Designing a minibinder against CsiV

How can a pair of helices cover a surface of beta strands on which greasy and aromatic side chains lie among hydroxyls, amides and charges? The binder has to bury the former while leaving the latter with partners or with water. That is the problem posed by this site on CsiV, a peptidoglycan-binding protein from Gammaproteobacteria.

Target sequence: MKWLLLLALAVTPFYATALELDSPKAPAGLQMFWIAEYMEFNDIPMSIRSFKTREQASSVIPRLKEHLENIGSTVQVTQDNEGWTTLATADENRFYSIRLTSGQTETEGVYTVSARRPAKESETRLPLGFIRIEKQVFFDGPSVQEFTVLGTQSGQSEALAVVERMMTNDGWSTTRNYRSTRYFSRQEGQEHAHATAQPGEKGMGTLILISKELTK

Starting binder, 72 residues: MSRRRRRRRRRLERLFKELEELQQEWARPAAKFSKKFKEYMKDIDGEPELKAYVVEMKLMQRKIKELRRKLR

Computed backbone of the complex, before any changes:
């Protein structure tokens, strides 16, 4: 049954593609530019905008505080010793942060919105003896760029062999071996990846770095 | 092996090397930043330099994409 297509046909596809995060409108009087409308950092959905203005930070901060006060009940304002001011608040589902400083001729800042919880649980089960140190996901037109850092106590050759098997189990085919890197493709050459081993730091045996280019 | 094939092989090897080095260059900064970000998300303290990091990561990812395109 296609009730959604019948009821809100022109709008339904738009809502289906809307950011899961649904970031607030820009604060009054500030023109903002997207750095990332949607990304994931360690599975946490985020959006990031930047702004510049010729107004001094002291003039802009009261408006930013008022904007955040309309979102969350308590706005934390802090200032570091390098001239950066941070305004932060939260609601039930999200954190909101605005960080700004005045330079010689302009004030610049960043408005970040992030979820409080991961969008979903990890779908990839890690090989025994591996931990995930970091994962980022960026969206670039029709492609998705994914970067993952894994750590393990094993040596580089052993770690790469295990990771190659993990990639194969996820449907990837190895297309090339080059030094400490393995290259992969999937989806008949539409998706690409490479995994690189390097020595770990401070007693960590090996780091494995995985970059993937996926289709949406 | 023809001269044209040899030049292509050397170019591909250089591209593969550059892709490897780009990833290695980011391993330590990524791990360090991820730790700072996790602490920020826990209690909104010690705000990370998120803009600079995300911009650099997007540039790295775009450079990887461009290098991969040259392999095709």
């Amino acid at each position: 049954m296609k009730w959604l297509l019948l009821l809100a046909l022109a709008v339904t596809p738009f809502y289906a593609t809307a950011l899961e995060l649904d970031s607030p409108k820009a604060p009054a009087g500030l023109q903002m530019f997207w750095i990332a409308e949607y990304m994931e950092f360690n599975d946490i959905p985020m959006s990031i905008r930047s702004f510049k203005t010729r107004e001094q930070a002291s003039s802009v901060i009261p408006r930013l505080k008022e904007h955040l006060e309309n979102i969350g009940s308590t706005v934390q304002v802090t200032q570091d010793n390098e001239g950066w001011t941070t305004l932060a608040t939260a609601d039930e589902n999200r954190f909101y942060s605005i960080r700004l400083t005045s330079g010689q001729t302009e004030t610049e800042g960043v408005y970040t919105v992030s979820a409080r919880r991961p969008a979903k649980e990890s779908e990839t089960r890690l090989p025994l003896g591996f931990i995930r140190i970091e994962k980022q996901v960026f969206f670039d037109g029709p492609s998705v760029q994914e970067f993952t850092v894994l750590g393990t106590q094993s040596g580089q050759s052993e770690a790469l062999a295990v990771v190659e098997r993990m990639m194969t189990n996820d449907g990837w085919s190895t297309t090339r071996n080059y030094r400490s890197t393995r290259y992969f493709s999937r989806q008949e050459g539409q998706e690409h990846a490479h995994a690189t081993a390097q020595p770990g730091e401070k007693g960590m045996g090996t780091l494995i770095l995985i970059s993937k280019e996926l289709t949406k | 092996m023809s001269r044209r094939r040899r030049r292509r092989r050397r170019r591909l090897e250089r591209l593969f090397k550059e892709l490897e080095e780009l990833q290695q260059e980011w391993a330590r900064p990524a791990a360090k930043f991820s730790k700072k970000f996790k602490e920020y998300m826990k209690d909104i303290d010690g705000e990370p330099e998120l803009k600079a990091y995300v911009v650099e990561m997007k540039l790295m990812q775009r450079k990887i994409k461009e290098l991969r395109r040259k392999l095709r």

All structures and outcomes here are computed predictions, untested by experiment. Each round mutates the best binder so far, called the reference, and only an improvement is carried forward.

1. Binder Ile44 rests on target Ala88 and Phe95, while binder Arg68 contacts target His192, His194 and Ser211 and forms a salt bridge with Glu213. Does mutating Ile44 to Leu and Arg68 to Lys improve predicted binding? No, it is a regression, with no reliable pose. Lysine may be unable to reproduce arginine's several hydrogen bonds, though either mutation could be responsible.

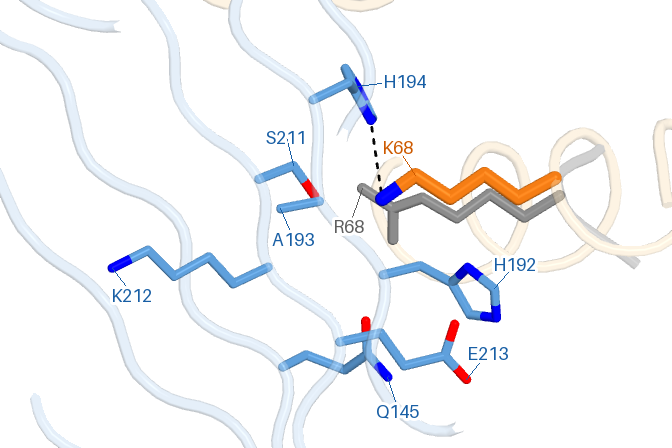
Binder Arg68 to Lys near target His192, His194 and Glu213, with the old side chain gray, the new one orange and target residues blue. These views use one predicted model apiece and draw its polar contacts as dashes; some don't hold up in repeat predictions, and the text doesn't count them.

2. Binder Phe16 lies against target Arg176, Tyr178 and Tyr183. Would Phe16 to Arg make a stronger or a weaker candidate? Neither; it seems equivalent in the prediction, so the reference stays. The variant's placement is uncertain, leaving no contacts to explain this tolerance.

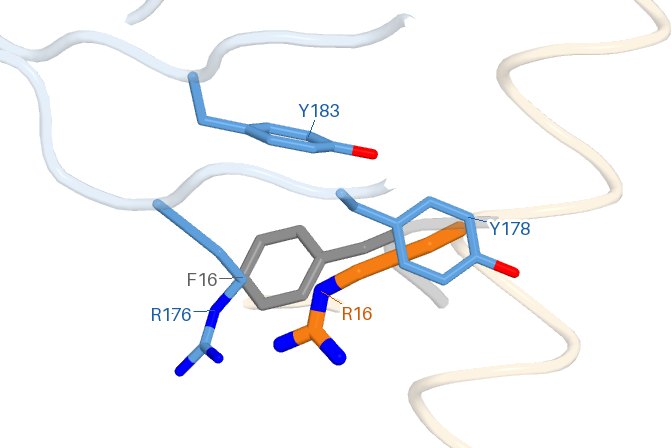
Binder Phe16 to Arg beside target Arg176, Tyr178 and Tyr183.

3. Binder Ala30 grazes target Glu134, Gln136, Phe147 and Val149, and binder Lys51 leans on target Ile35, Ser50 and Val110. In which direction do Ala30 to Val and Lys51 to Tyr push predicted binding? Downward. No dependable pose emerges; added bulk at either position is a possible cause.

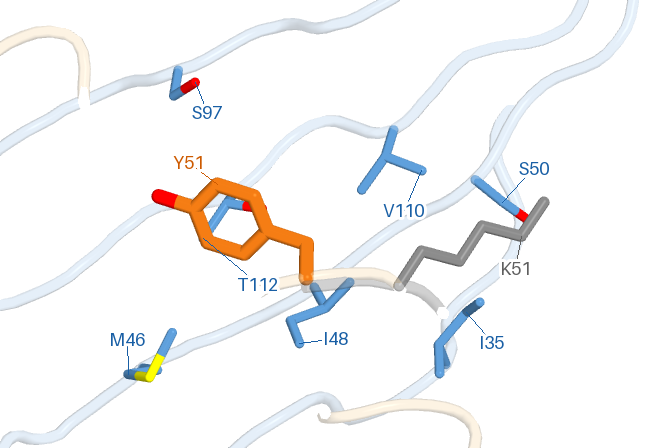
Binder Lys51 to Tyr, overlaid on the earlier pose, near target Ile35, Ser50 and Val110.

4. Binder Lys42, in the loop, has no lasting target contact, while binder Tyr53 hydrogen-bonds to target Glu134 and Gln136. Do Lys42 to Gly and Tyr53 to His improve modelled binding? Yes, and this variant becomes the reference. His53 keeps both hydrogen bonds with a smaller ring. Binder Ser34 settles against target Ile133, while a few contacts around the loop disappear. Gly42 makes no steady contact but may let the loop relax, so the credit cannot be assigned.

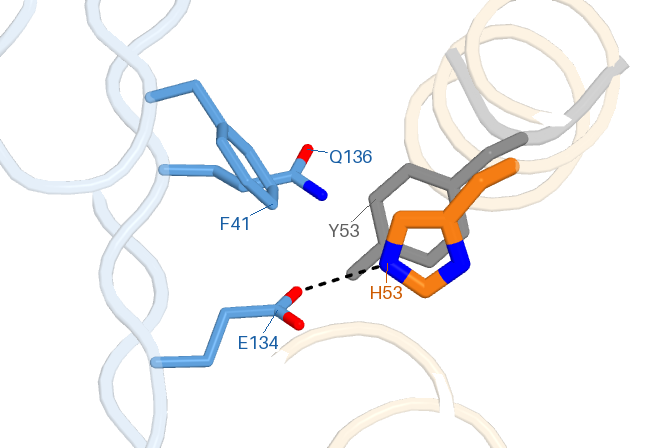
Binder Tyr53 to His beside target Phe41, Glu134 and Gln136.

5. Binder Arg28 has no regular target partner, and binder Phe33 meets target Phe41. Would Arg28 to Lys with Phe33 to Leu give a stronger or a weaker candidate? Much weaker, the prediction suggests, and its position is unresolved. Losing the contact between aromatic rings is a plausible cause, though it is not tested alone.

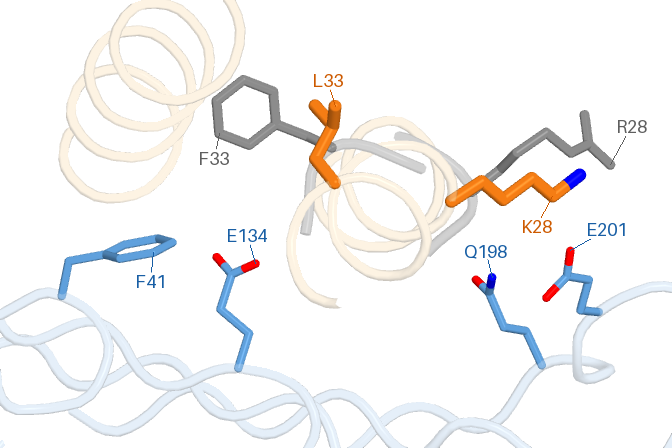
Binder Arg28 to Lys and Phe33 to Leu, with target Phe41, Gln198 and Glu201.

6. Binder Glu20 hydrogen-bonds to the backbone and side chains of target Ser180 and Thr181. Binder Ala27 sits against target Gln198 and Leu209, and binder Pro48 brushes target Arg99. Which way do Glu20 to Arg, Ala27 to Leu and Pro48 to Asp move computed binding? Sharply downward, without a trustworthy pose. Arginine cannot accept hydrogen bonds as a carboxylate does, which may account for part of the loss.

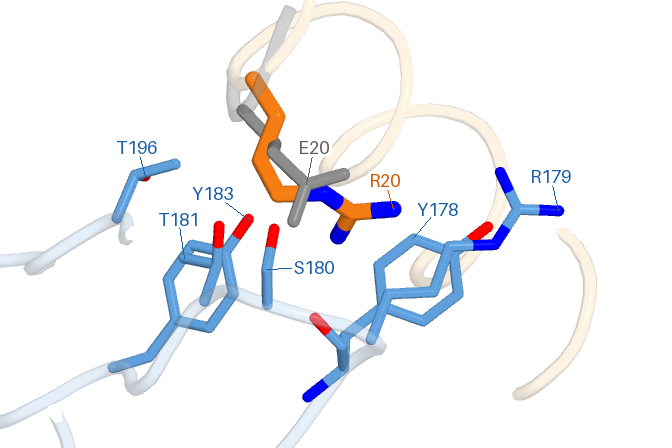
Binder Glu20 to Arg, overlaid on the earlier pose, near target Arg179, Ser180 and Thr181.

7. Binder Phe37 reaches from the loop to target Phe41. Is Phe37 to Leu an improvement in predicted binding? No, it is a large regression, and the binder cannot be placed with confidence. Since leucine is also hydrophobic, this lone mutation suggests that the ring's size or flat shape matters.

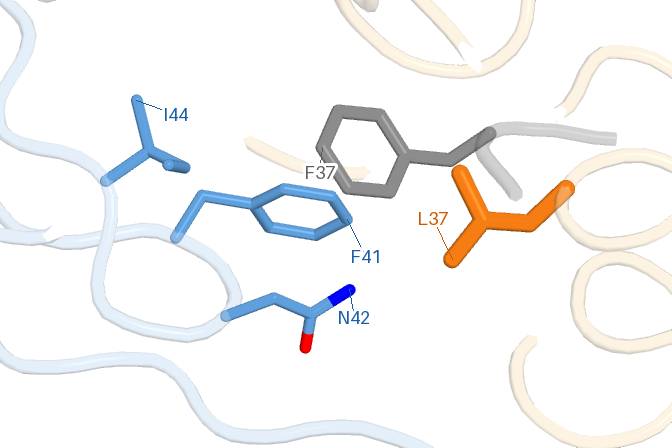
Binder Phe37 to Leu beside target Phe41, Asn42 and Ile44.

8. Binder Phe16 contacts target Arg176 and Tyr183, binder Glu20 holds target Ser180 and Thr181, and binder Arg28 lacks a steady partner. Would Phe16 to Met, Glu20 to Val and Arg28 to Lys strengthen or weaken the candidate? They are predicted to weaken it greatly. The pose is uncertain, but valine cannot supply glutamate's hydrogen bonds and suits helices poorly, making it a likely contributor.

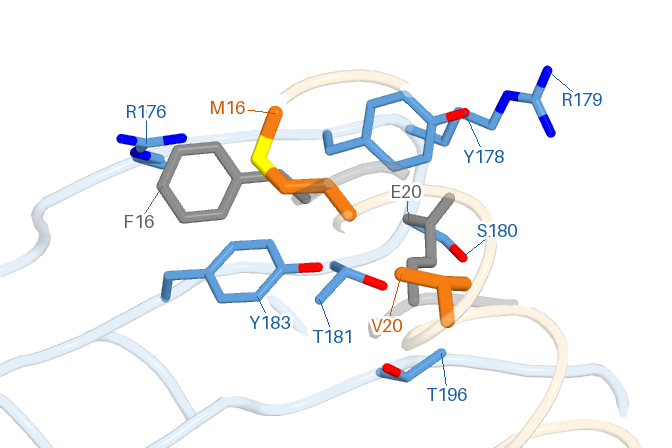
Binder Glu20 to Val and Phe16 to Met, with target Arg176, Ser180, Thr181 and Tyr183.

9. Binder Ala27 tucks its methyl group against target Gln198 and Leu209. In which direction does Ala27 to Trp push expected binding? Steeply downward, leaving no credible pose. The space probably cannot hold a large side chain, which would also fit the result with leucine in round 6.

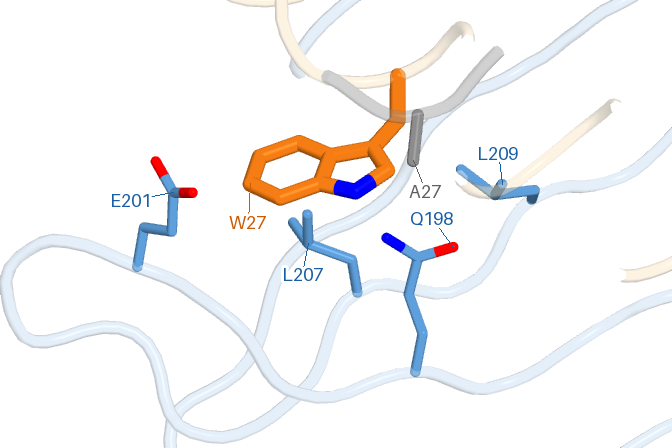
Binder Ala27 to Trp beside target Gln198, Leu207 and Leu209.

10. Binder Phe16 and Leu19 share target Tyr183, next to the bonds from binder Glu20 to target Ser180 and Thr181. Do Phe16 to Gln, Leu19 to Lys and Glu20 to Lys improve predicted binding? No, they set it far back. No firm pose shows why, but adding positive charge near target Arg176 and Arg179 while removing hydrophobic cover could be costly.

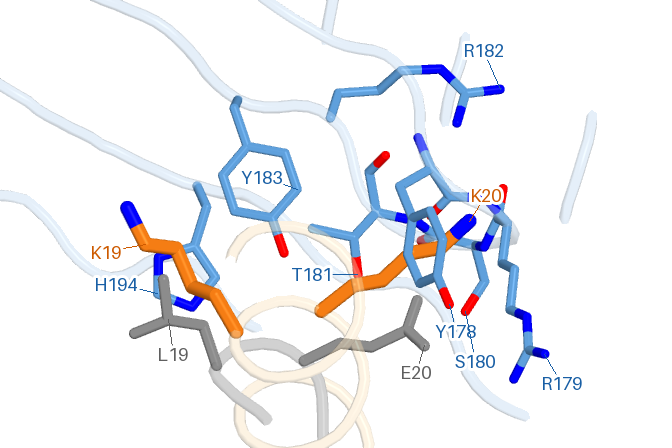
Binder Glu20 to Lys and Leu19 to Lys, overlaid on the earlier pose, near target Ser180, Thr181 and Tyr183.

11. Binder Gln24 lies along target Thr196 and Gln198, and binder Ala31 just reaches target Ile133. Would Gln24 to Thr with Ala31 to Trp be a stronger or a weaker candidate? Weaker, as modelled, with its placement in doubt. Threonine may be too short, or tryptophan too bulky.

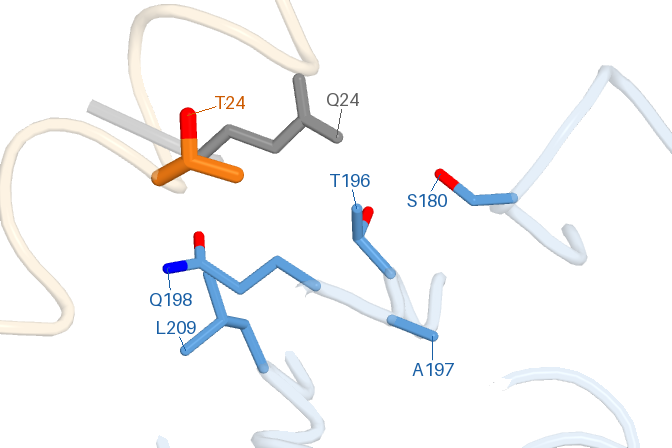
Binder Gln24 to Thr beside target Thr196, Ala197 and Gln198.

12. Binder Phe16 touches target Arg176 and Tyr183, binder Glu20 bonds to target Ser180 and Thr181, and binder Ala31 skims target Ile133. Where do Phe16 to Tyr, Glu20 to Arg and Ala31 to Gly take predicted binding? Downward, with no settled pose. The missing carboxylate is again a suspect, although glycine may also loosen the helix.

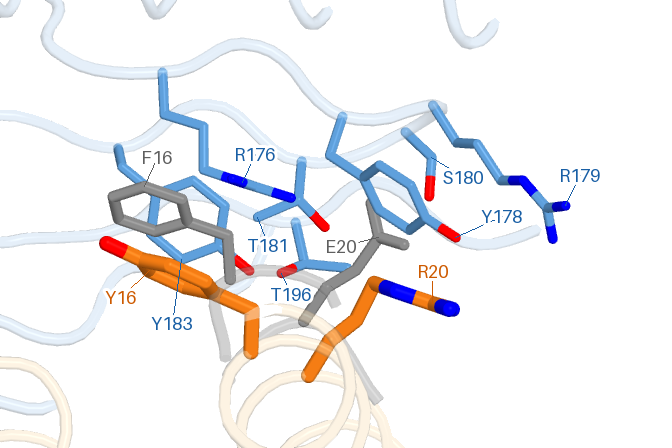
Binder Glu20 to Arg and Phe16 to Tyr, with target Arg176, Ser180, Thr181 and Tyr183.

13. Binder Leu19 rests on target Tyr183, and binder Ile64 on target His194. Do Leu19 to Trp and Ile64 to Gln represent an improvement in computed binding? No, a major regression. The bound arrangement is unclear; crowding by tryptophan and poorer packing by polar glutamine are both possible.

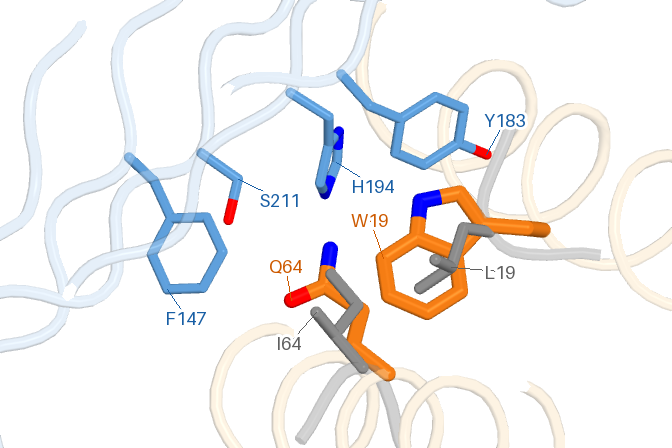
Binder Leu19 to Trp and Ile64 to Gln, with target Phe147, Tyr183 and His194.

14. Binder Leu19 presses its branched side chain against target Tyr183. Would Leu19 to Met make a stronger or a weaker candidate? Stronger, by prediction, and it becomes the reference. Met19 reaches both Tyr183 and His194 on the target, and binder Gln24 gains hydrogen bonds with target Ala197 and Gln198, although binder Phe16, Gln23 and Ile64 give up contacts. A flexible, unbranched chain may let the helix seat better.

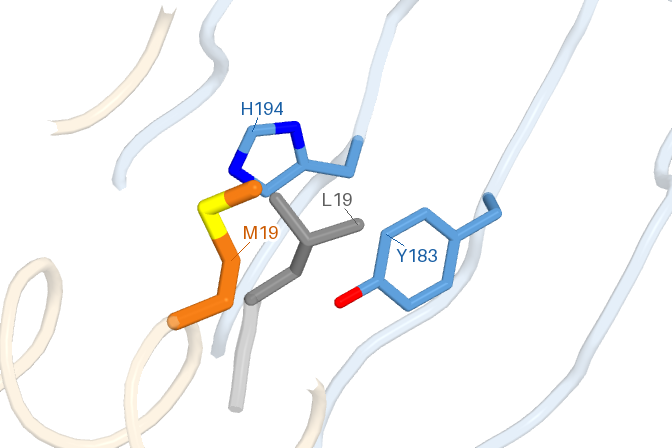
Binder Leu19 to Met beside target Tyr183 and His194.

15. Binder Phe16 now covers target Arg176, Tyr178 and Tyr183, while binder Glu47 has no persistent contact. In which direction do Phe16 to Arg and Glu47 to Asp push modelled binding? Far downward. Arg16 keeps the same neighbours but brings its positive charge close to target Arg176, and Asp47 only grazes target Arg99. Repulsion may contribute, yet Phe16 to Arg alone is neutral in round 2, so Asp47 or the changed reference probably matters too.

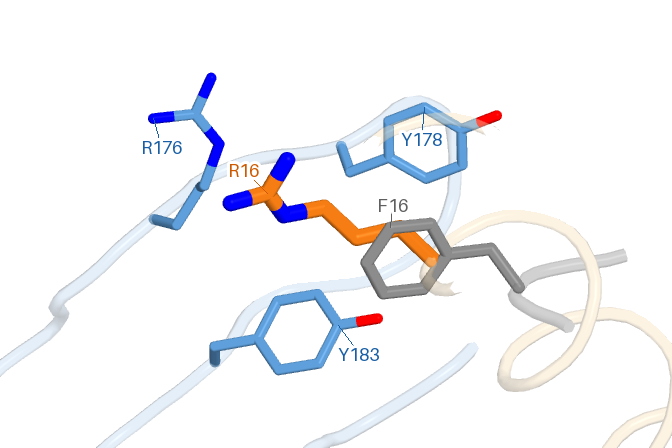
Binder Phe16 to Arg among target Arg176, Tyr178 and Tyr183.

16. Binder Ile44 now lacks a steady contact, while binder Pro48 meets target Arg99 and binder Lys51 meets target Thr112. Do Ile44 to Thr, Pro48 to Ile and Lys51 to His improve predicted binding? Yes, greatly, and all three enter the reference. Binder Thr44 and Ile48 both lie on target Phe95, with Ile48 also covering target Thr86 and Ala88. His51 nestles among target residues including Met46 and Phe95, hydrogen-bonding to Ser97, Ser114 and the Thr112 backbone. Binder Trp26 gains target Gln136, Phe138 and Phe147, while some other contacts of the first helix lapse. A compact polar ring plausibly suits this hydroxyl-lined patch, where the larger tyrosine of round 3 may not fit, but no mutation is isolated.

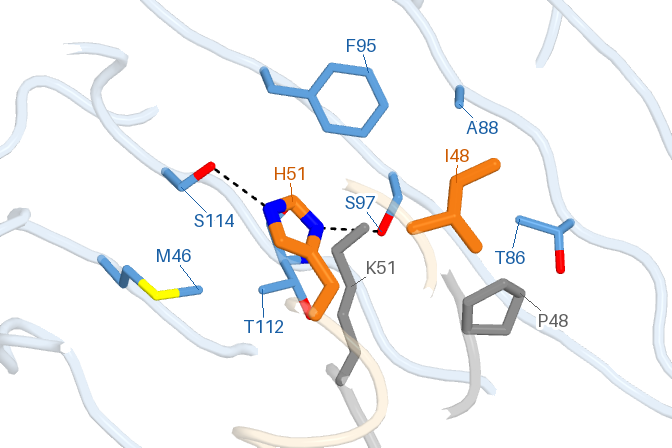
Binder Lys51 to His and Pro48 to Ile, with target Thr86, Ala88, Phe95, Ser97 and Ser114.

17. Binder Lys65 leans on target Gln145. Would Lys65 to Arg be a stronger or a weaker candidate? Neither; the two seem equivalent as modelled, and the reference stands. Arginine touches the same residue, so it apparently adds little.

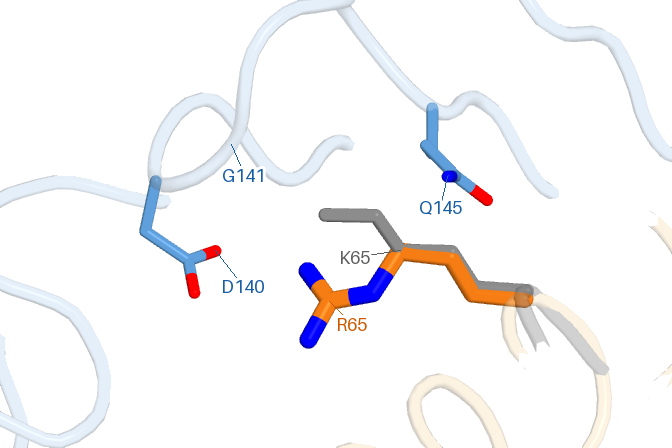
Binder Lys65 to Arg near target Asp140 and Gln145.

18. Binder Gln24 lies on target Thr196 and Gln198 and hydrogen-bonds to the backbone of target Ala197. Which way does Gln24 to Lys push predicted binding? Nowhere; it stays put, as does the reference. Lysine loses the Ala197 bond but keeps the packing and its own backbone bond to Gln198, while binder Glu20 gains a hydrogen bond to target Ser180. Length may matter more here than the amide.

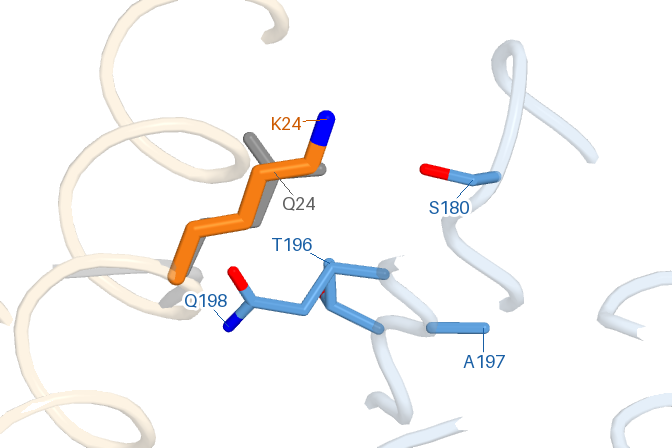
Binder Gln24 to Lys beside target Thr196, Ala197 and Gln198.

Which design comes out best? The one from round 16, predicted to bind far better than the start. It carries Leu19 to Met, Lys42 to Gly, Ile44 to Thr, Pro48 to Ile, Lys51 to His and Tyr53 to His.

Final sequence: MSRRRRRRRRRLERLFKEMEELQQEWARPAAKFSKKFKEYMGDTDGEIELHAHVVEMKLMQRKIKELRRKLR

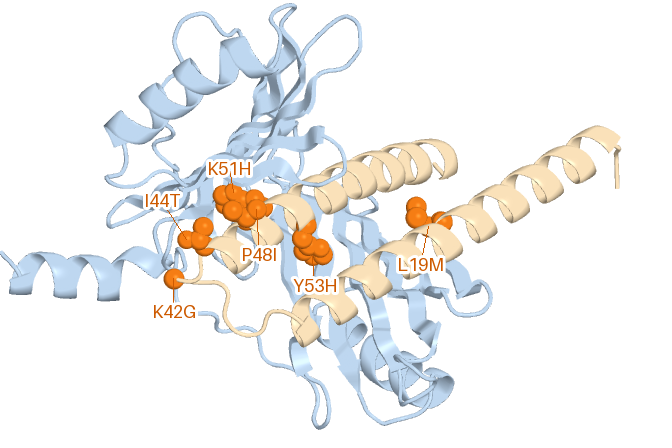
The whole final complex, with the target pale blue, the binder pale orange and side chains that differ from the start as orange spheres.

What does this target want from a binder? On the first helix, the predictions favor a carboxylate at position 20 for target Ser180 and Thr181, although every replacement comes with other mutations. They also favor flexible methionine at 19, a small residue at 27 and probably a long one at 24. Binder Gln23 supplies hydrogen bonds to target Thr196 and Ser211, and binder rings at 16, 26 and 33 meet the target's aromatic patches. Phenylalanine at 37 appears worth keeping, despite having no steady target contact in the final model.

On the second helix, the predictions favor Thr44, Ile48 and His51 as a set around target Phe95, Ser97 and Ser114, combining hydrophobic cover with hydrogen bonds. Binder His53, facing target Glu134, is favored together with Gly42 in the loop, and position 65 accepts lysine or arginine. The predictions argue against tryptophan at 27 and leucine at 37 and, less directly, against positive charge at 20, bulk or charge at 19, and removing the ring at 33.